The target was a YdhG-like domain-containing protein from Alphaproteobacteria, or possibly a single domain of it. Its binding site lay mostly on strands and loops, where a tryptophan sat among charged and polar side chains, several of them positive.

The target sequence was: MKTANLQIPAPGGDVGKVFATYPAPARKLLLAIRGMLYETADSLPEAGRITETLKWGEPAYLTSAPKSGTTIRLAWSPKRPDSAGIFVNCQTTLLDEWRTLYGETLDLVGNRELRLPLGAPLPADPIRHCLAMALTYHQRKPAQ

The starting design was a helical minibinder of 64 residues: NPDEKTVKRIRESVKQKVKGYKGEEALNMLRDEMDRLEKKYGPKYSDALESIFEEFKKEIEAEQ

Predicted starting complex, target first:
Amino acid sequence: MKTANLQIPAPGGDVGKVFATYPAPARKLLLAIRGMLYETADSLPEAGRITETLKWGEPAYLTSAPKSGTTIRLAWSPKRPDSAGIFVNCQTTLLDEWRTLYGETLDLVGNRELRLPLGAPLPADPIRHCLAMALTYHQRKPAQ
Amino acid sequence: NPDEKTVKRIRESVKQKVKGYKGEEALNMLRDEMDRLEKKYGPKYSDALESIFEEFKKEIEAEQ
Repeated sequence: MKTANLQIPAPGGDVGKVFATYPAPARKLLLAIRGMLYETADSLPEAGRITETLKWGEPAYLTSAPKSGTTIRLAWSPKRPDSAGIFVNCQTTLLDEWRTLYGETLDLVGNRELRLPLGAPLPADPIRHCLAMALTYHQRKPAQ
Repeated sequence: NPDEKTVKRIRESVKQKVKGYKGEEALNMLRDEMDRLEKKYGPKYSDALESIFEEFKKEIEAEQ
């Protein structure tokens, strides 16, 4: 079922350069989230292939063959130096869906951001589930 | 092929959205507007929006 030997390439080109500009704690966290994203997509038969690129200057992950999910961006900002973020399109229902499931566990901000503190352990299972929902967003019916 | 009148309208919308903001605040406003416009006009305009984004980012950074 699963690919027996998933290899996740390091981010290259312009995407790699952007990650390199982030402070080491933020870069480490976001690269861990990136790994989770690839693993989650690989584990889901309905999820499309990941294409890594930049959107609005930030690392972005699109699905293709099929276009199963919405674009996911991973970013850090000096305006909020103690956290990093997982971002989705503000016009999706994902933040509302995530809030229903994890509003007391995850820091869900506005209509676009799952905010991750740099100094705390990752709640990996909730994050993997949120990523799965984003990666299959267009395959799923809107909030049941 | 994007319509030139639509691209002009997009540029005006971006200009108005970021007006009065500087630094990181202006960049946040810019990204929010890029997402809104891409949704509104569709992927036909994605390349034009990337070009407009880089144009305004450069202006915002030059004003620092």

Every structure and every effect on binding described here was predicted by computer, not measured.

At the start, the binder met the target with its second and third helices. R31, M34 and E38 on helix 2 and L49, E50 and F53 on helix 3 gathered around the target's W56, while the binder's D35 hydrogen-bonded to it. Salt bridges linked binder residues R31, D32, D35 and E38 to target residues E58, R112, R73 and K55, respectively. Each trial was made on the best design so far, called the baseline, and compared with it.

The first trial, E38D, left predicted binding about where it was. The aspartate on helix 2 was one carbon shorter than the glutamate, yet it still paired with the target's K55 and rested against W56. The starting design remained the baseline.

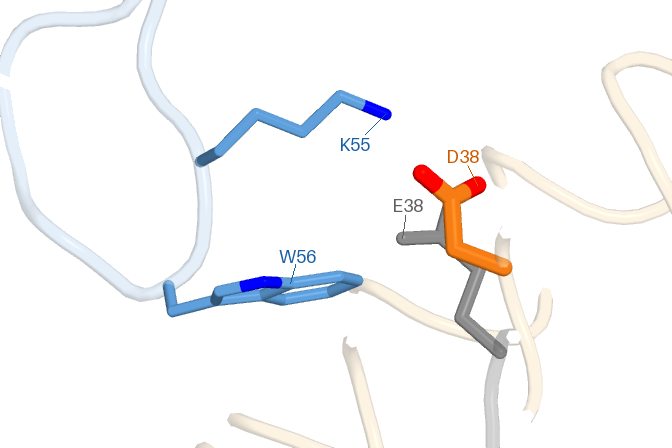
E38D is shown beside target residues K55 and W56, with the old side chain in gray, the new one in orange and the target's residues in blue. Only one of the repeated predictions is pictured each time, with dashes for its possible hydrogen bonds; only those that persist from model to model count as bonds in the text.

Next came E38M, L49I and E50N together, and this design was predicted to bind far more weakly. All three original residues had touched the target's W56, and methionine could not preserve the salt bridge to its K55. The variant could not be placed on the target with confidence, so its contacts were unknown and no single mutation could be blamed.

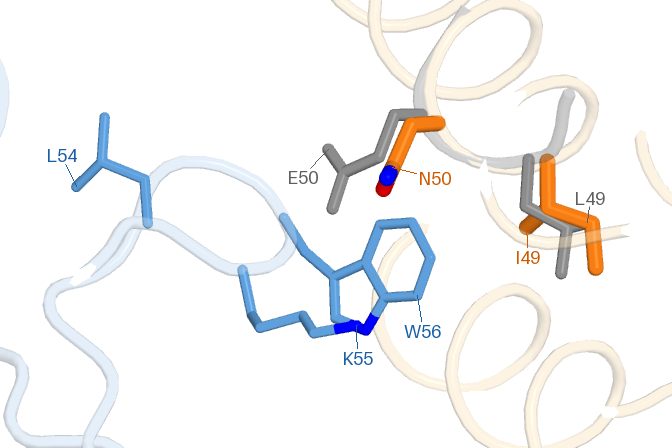
E50N and L49I are laid onto the earlier design's pose, near target residues L54, K55 and W56.

M29E, on helix 2, came out level in the prediction. The methionine had made no consistent contact with the target, whereas the glutamate formed a salt bridge with the target's R112. An added charge pair was evidently no guarantee of a gain, and the mutation was dropped.

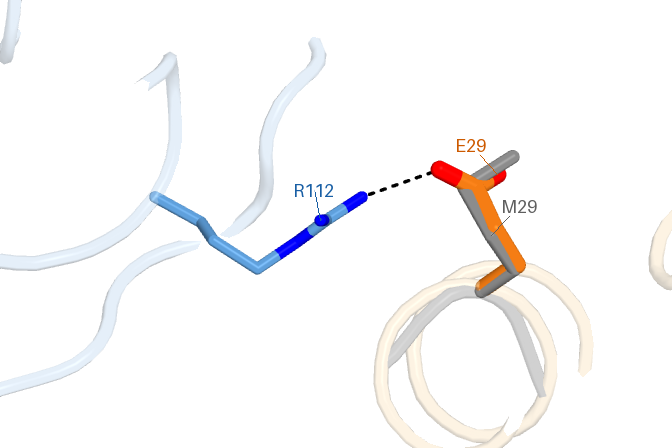
M29E appears with the target's R112, the old binder having been laid onto the new pose.

Reversing a charge farther along helix 2 with K39E was predicted to stabilize the complex. The lysine had only grazed the target's Q91, and the glutamate settled against it. A negative side chain plausibly suited a site rich in lysine and arginine better than another positive one did. K39E became part of the baseline.

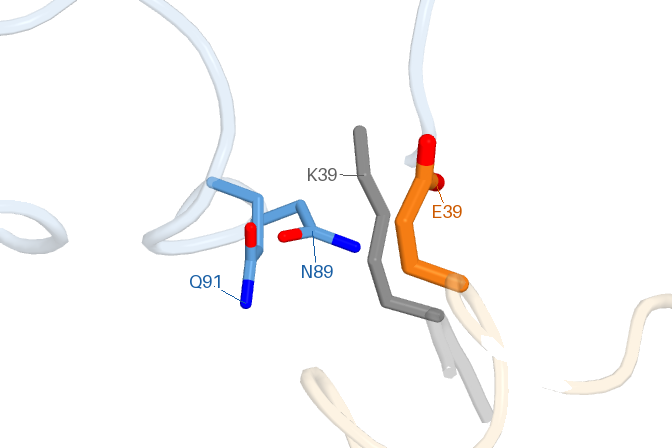
K39E is drawn next to the target's N89 and Q91.

On this new background, M29E again made no appreciable difference to expected affinity. This time neither methionine nor glutamate held a lasting contact with the target, and M29 stayed.

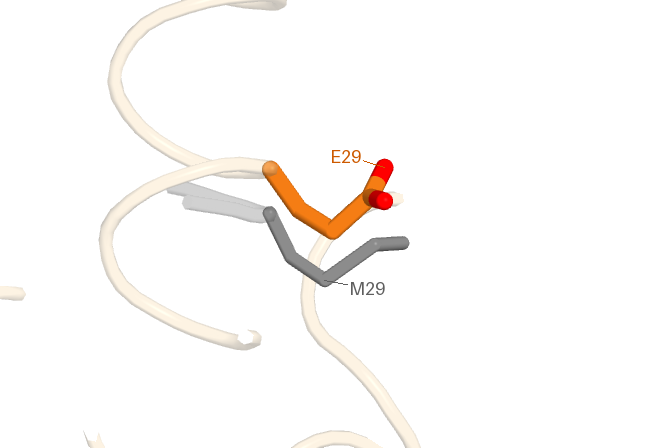
M29E is shown with no target residue close enough to draw.

E38D was then tried in the presence of E39, and it came out far ahead in the prediction. Position 38 itself kept the same salt bridge to the target's K55 and the same packing against W56. The differences appeared nearby, where the binder's R36 now leaned on the target's Q91 and the binder's E39 gained a hydrogen bond to the target's H138.

One reading is that the shorter side chain let the helix sit in a way that favored its neighbors, which paid off only once position 39 was a glutamate. A mutation that was neutral on one background could thus matter greatly on another. E38D was carried forward.

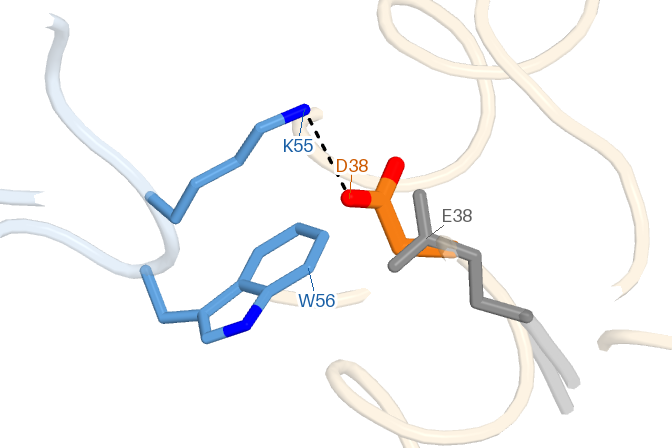
E38D is seen with K55 and W56 of the target.

On helix 3, F53I was expected to reduce affinity sharply. The phenylalanine had lain against the target's W56, and with isoleucine no reliable bound arrangement emerged. A smaller, branched side chain probably could not replace the broad aromatic surface, whether against the tryptophan or within the binder's own fold. F53 was retained.

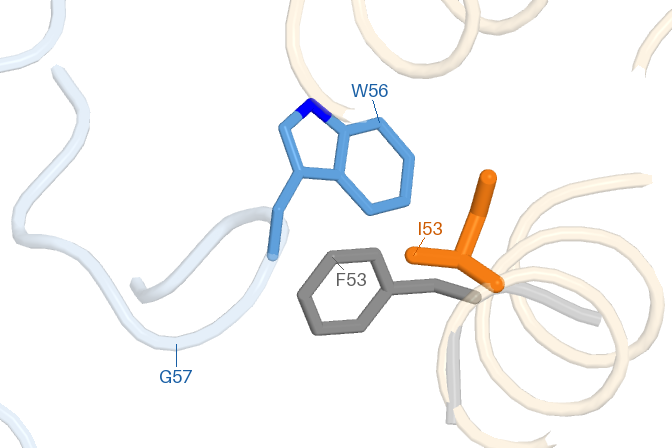
F53I is overlaid on the earlier design's pose, beside target residues W56 and G57.

Another helix 3 mutation, S46Y, came out behind in the prediction. The serine had made only glancing contact with the target's K55, while the tyrosine packed against that lysine and hydrogen-bonded to the backbone of the target's L54. These added contacts did not explain the loss, although the bulky ring may have been awkward to accommodate. The baseline kept its serine.

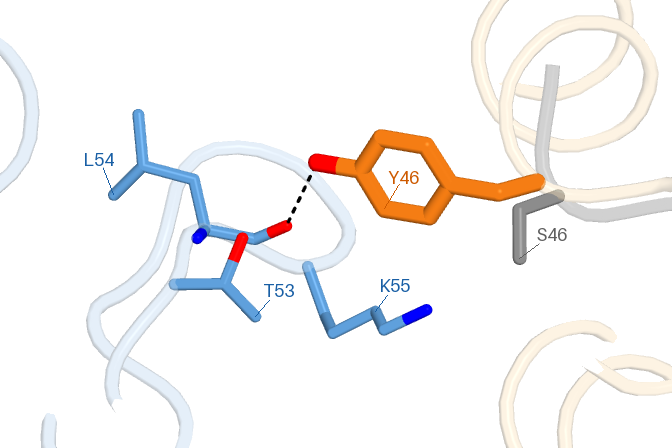
S46Y is shown alongside the target's T53, L54 and K55.

Back on helix 2, D32A was expected to enhance affinity. The aspartate had touched the target's C90 and R112 and formed a salt bridge with the latter. Alanine gave up that charge pair but stayed against R112, and a backbone hydrogen bond appeared between the binder's N28 and the same arginine. The small side chain may have allowed a closer fit, and alanine also favors a helix more than aspartate does. D32A joined K39E and E38D in the baseline.

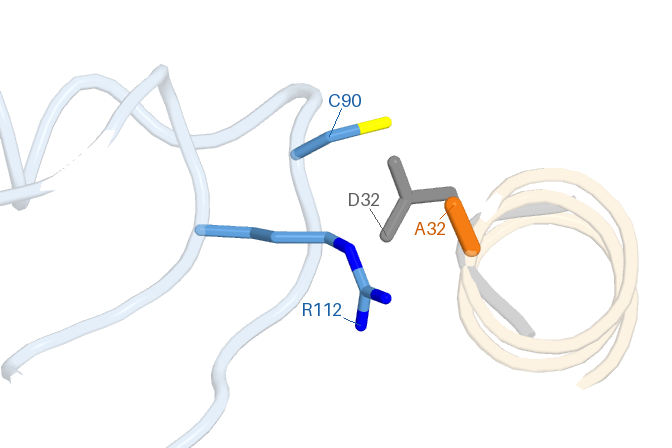
D32A is drawn with target residues C90 and R112.

With R36Y, predicted binding was essentially unchanged. The tyrosine on helix 2 lay against the target's Q91 as the arginine had. Elsewhere, the binder's D35 gained packing with the target's R73, and the binder's E39 gained a hydrogen bond to the target's N89. These brought no net benefit, and the mutation was not adopted.

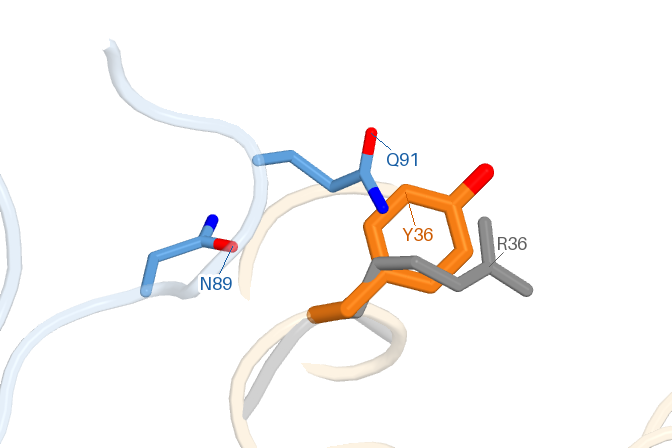
R36Y appears near N89 and Q91 of the target.

R31F also finished about even with the baseline in the prediction. The arginine on helix 2 had hydrogen-bonded to the backbone of the target's W56 and formed a salt bridge with E58, but it also sat near the target's positively charged R73. Phenylalanine kept only the packing against W56 and E58, while the binder's E39 again reached the target's N89. Relief from charge repulsion may have offset the lost polar bonds. The baseline did not change.

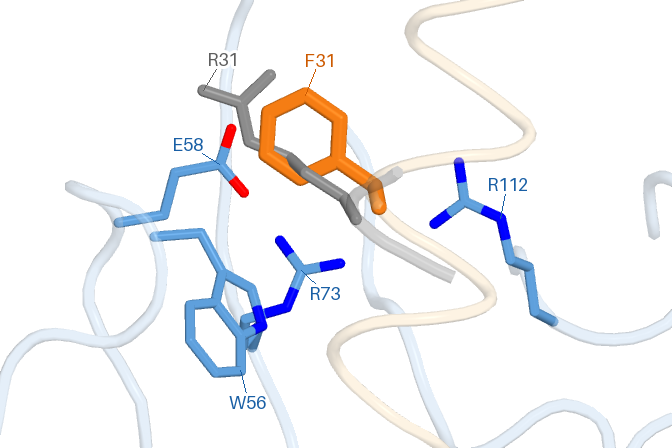
R31F is shown among target residues W56, E58, R73 and R112.

M29E returned, now alongside A32, and was predicted neither to stabilize nor to destabilize the complex. Neither side chain engaged the target in a sustained way, so methionine was kept.

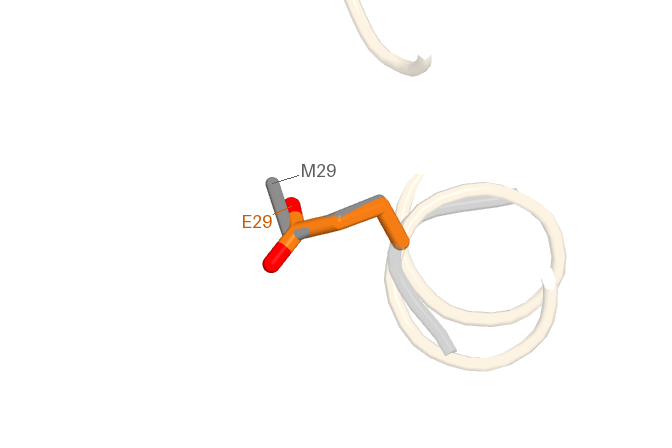
M29E is pictured without target residues, as none lies near enough.

The charge reversal K40E had no clear effect on expected affinity. This helix 2 position lacked a regular partner on the target before and after, and it remained lysine. The contrast with K39E next door suggested that the location of a negative charge mattered more than the binder's overall charge.

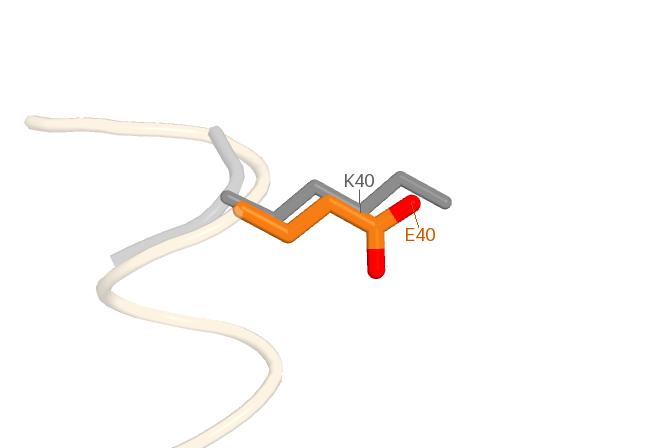
K40E is shown with no target residue within drawing range.

E39N was predicted to destabilize the complex severely. In the baseline, the glutamate hydrogen-bonded to the target's T70 and H138. Asparagine, shorter and uncharged, lost those bonds and merely brushed the target's N89. Since the long but positive lysine had also done less well here, the position probably called for negative charge, perhaps together with reach. E39 stayed.

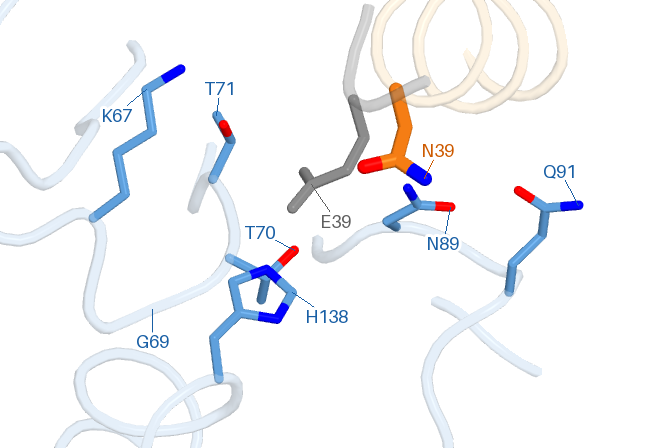
E39N is drawn with nearby target residues, including T70, T71, N89, Q91 and H138.

A design combining R31K, A32K and E50D was predicted to bind more weakly. K31 kept the salt bridge to the target's E58 but lost the hydrogen bond to the backbone of W56. K32 lay against the target's C90 and R112, putting one positive side chain beside another. On helix 3, the shortened D50 scarcely reached the target's W56. Any of these changes could have outweighed the packing that the binder's D35 gained with the target's R73, and all three were discarded.

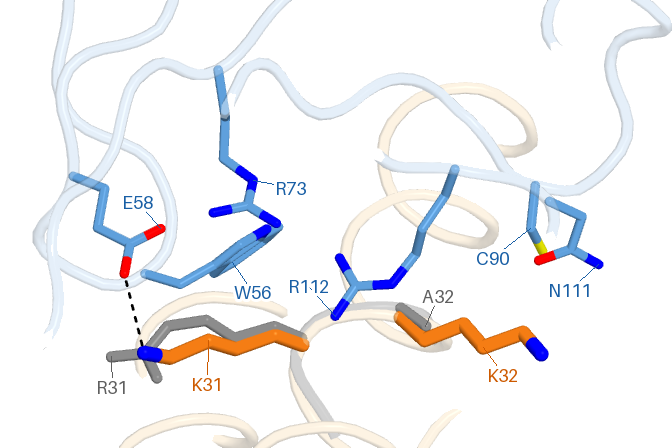
R31K and A32K are shown with the target's W56, E58, R73, C90, N111 and R112.

The helix 2 combination of R31L, M34L and R36Y came out ahead in the prediction. Both leucines nestled against the target's W56. L31 gave up the arginine's backbone hydrogen bond and salt bridge, but it also removed a positive charge from beside the target's R73. Y36 maintained the contact with the target's Q91. Meanwhile, the binder's E39 traded its hydrogen bond to the target's H138 for bonds to N89 and the backbone of T71.

The leucines may have made a better hydrophobic seat for the tryptophan. However, neither was tested alone, and R36Y by itself had been neutral, so the gain could be assigned only to the set. All three were kept.

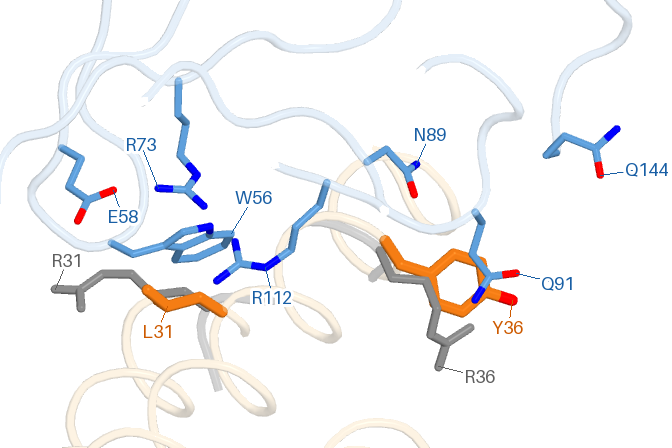
R31L and R36Y appear with target residues including W56, E58, R73, N89, Q91 and R112.

That design was the best overall. It carried R31L, D32A, M34L, R36Y, E38D and K39E, all on helix 2, and it was predicted to bind far more tightly than the starting design, through a confidently modelled interface.

Its sequence was: NPDEKTVKRIRESVKQKVKGYKGEEALNMLLAELDYLDEKYGPKYSDALESIFEEFKKEIEAEQ

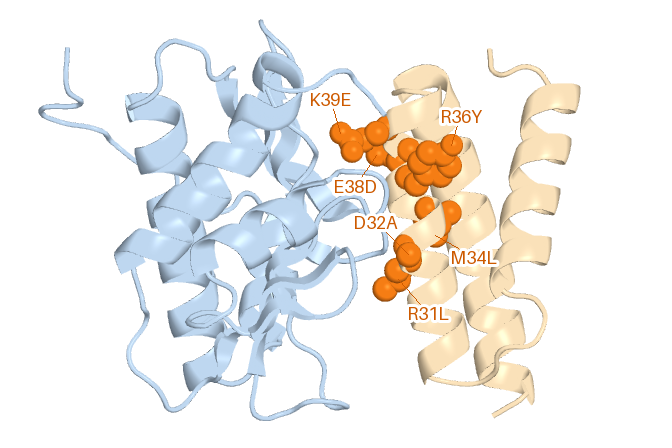
The whole final complex is shown with the target in pale blue, the binder in pale orange and the side chains that differ from the start as orange spheres.

Taken together, the predictions favored a binder that surrounded the target's W56 with mostly hydrophobic side chains. In the best design these were leucines at 31, 34 and 49 and an aromatic ring at 53, with the binder's D35 and E50 adding hydrogen bonds to the tryptophan and its backbone.

Around that center, they favored precisely placed acids. Aspartate at 35 paired with the target's R73, the short aspartate at 38 paired with its K55, and the longer glutamate at 39 reached its T70, T71 and N89. A small alanine suited position 32, against the target's C90 and R112, while either arginine or tyrosine at 36 could cover its Q91. The binder's E24, N28 and S46 completed the interface, with E24 meeting the target's K79 and R80, N28 its R112 and S46 its K55.

The predictions argued against isoleucine at 53, lysine or asparagine at 39 and a bulky tyrosine at 46. They also disfavored the combinations of E38M with L49I and E50N, and of R31K with A32K and E50D, both of which altered side chains around the tryptophan. Extra negative charge at binder positions 29 or 40 offered no predicted advantage.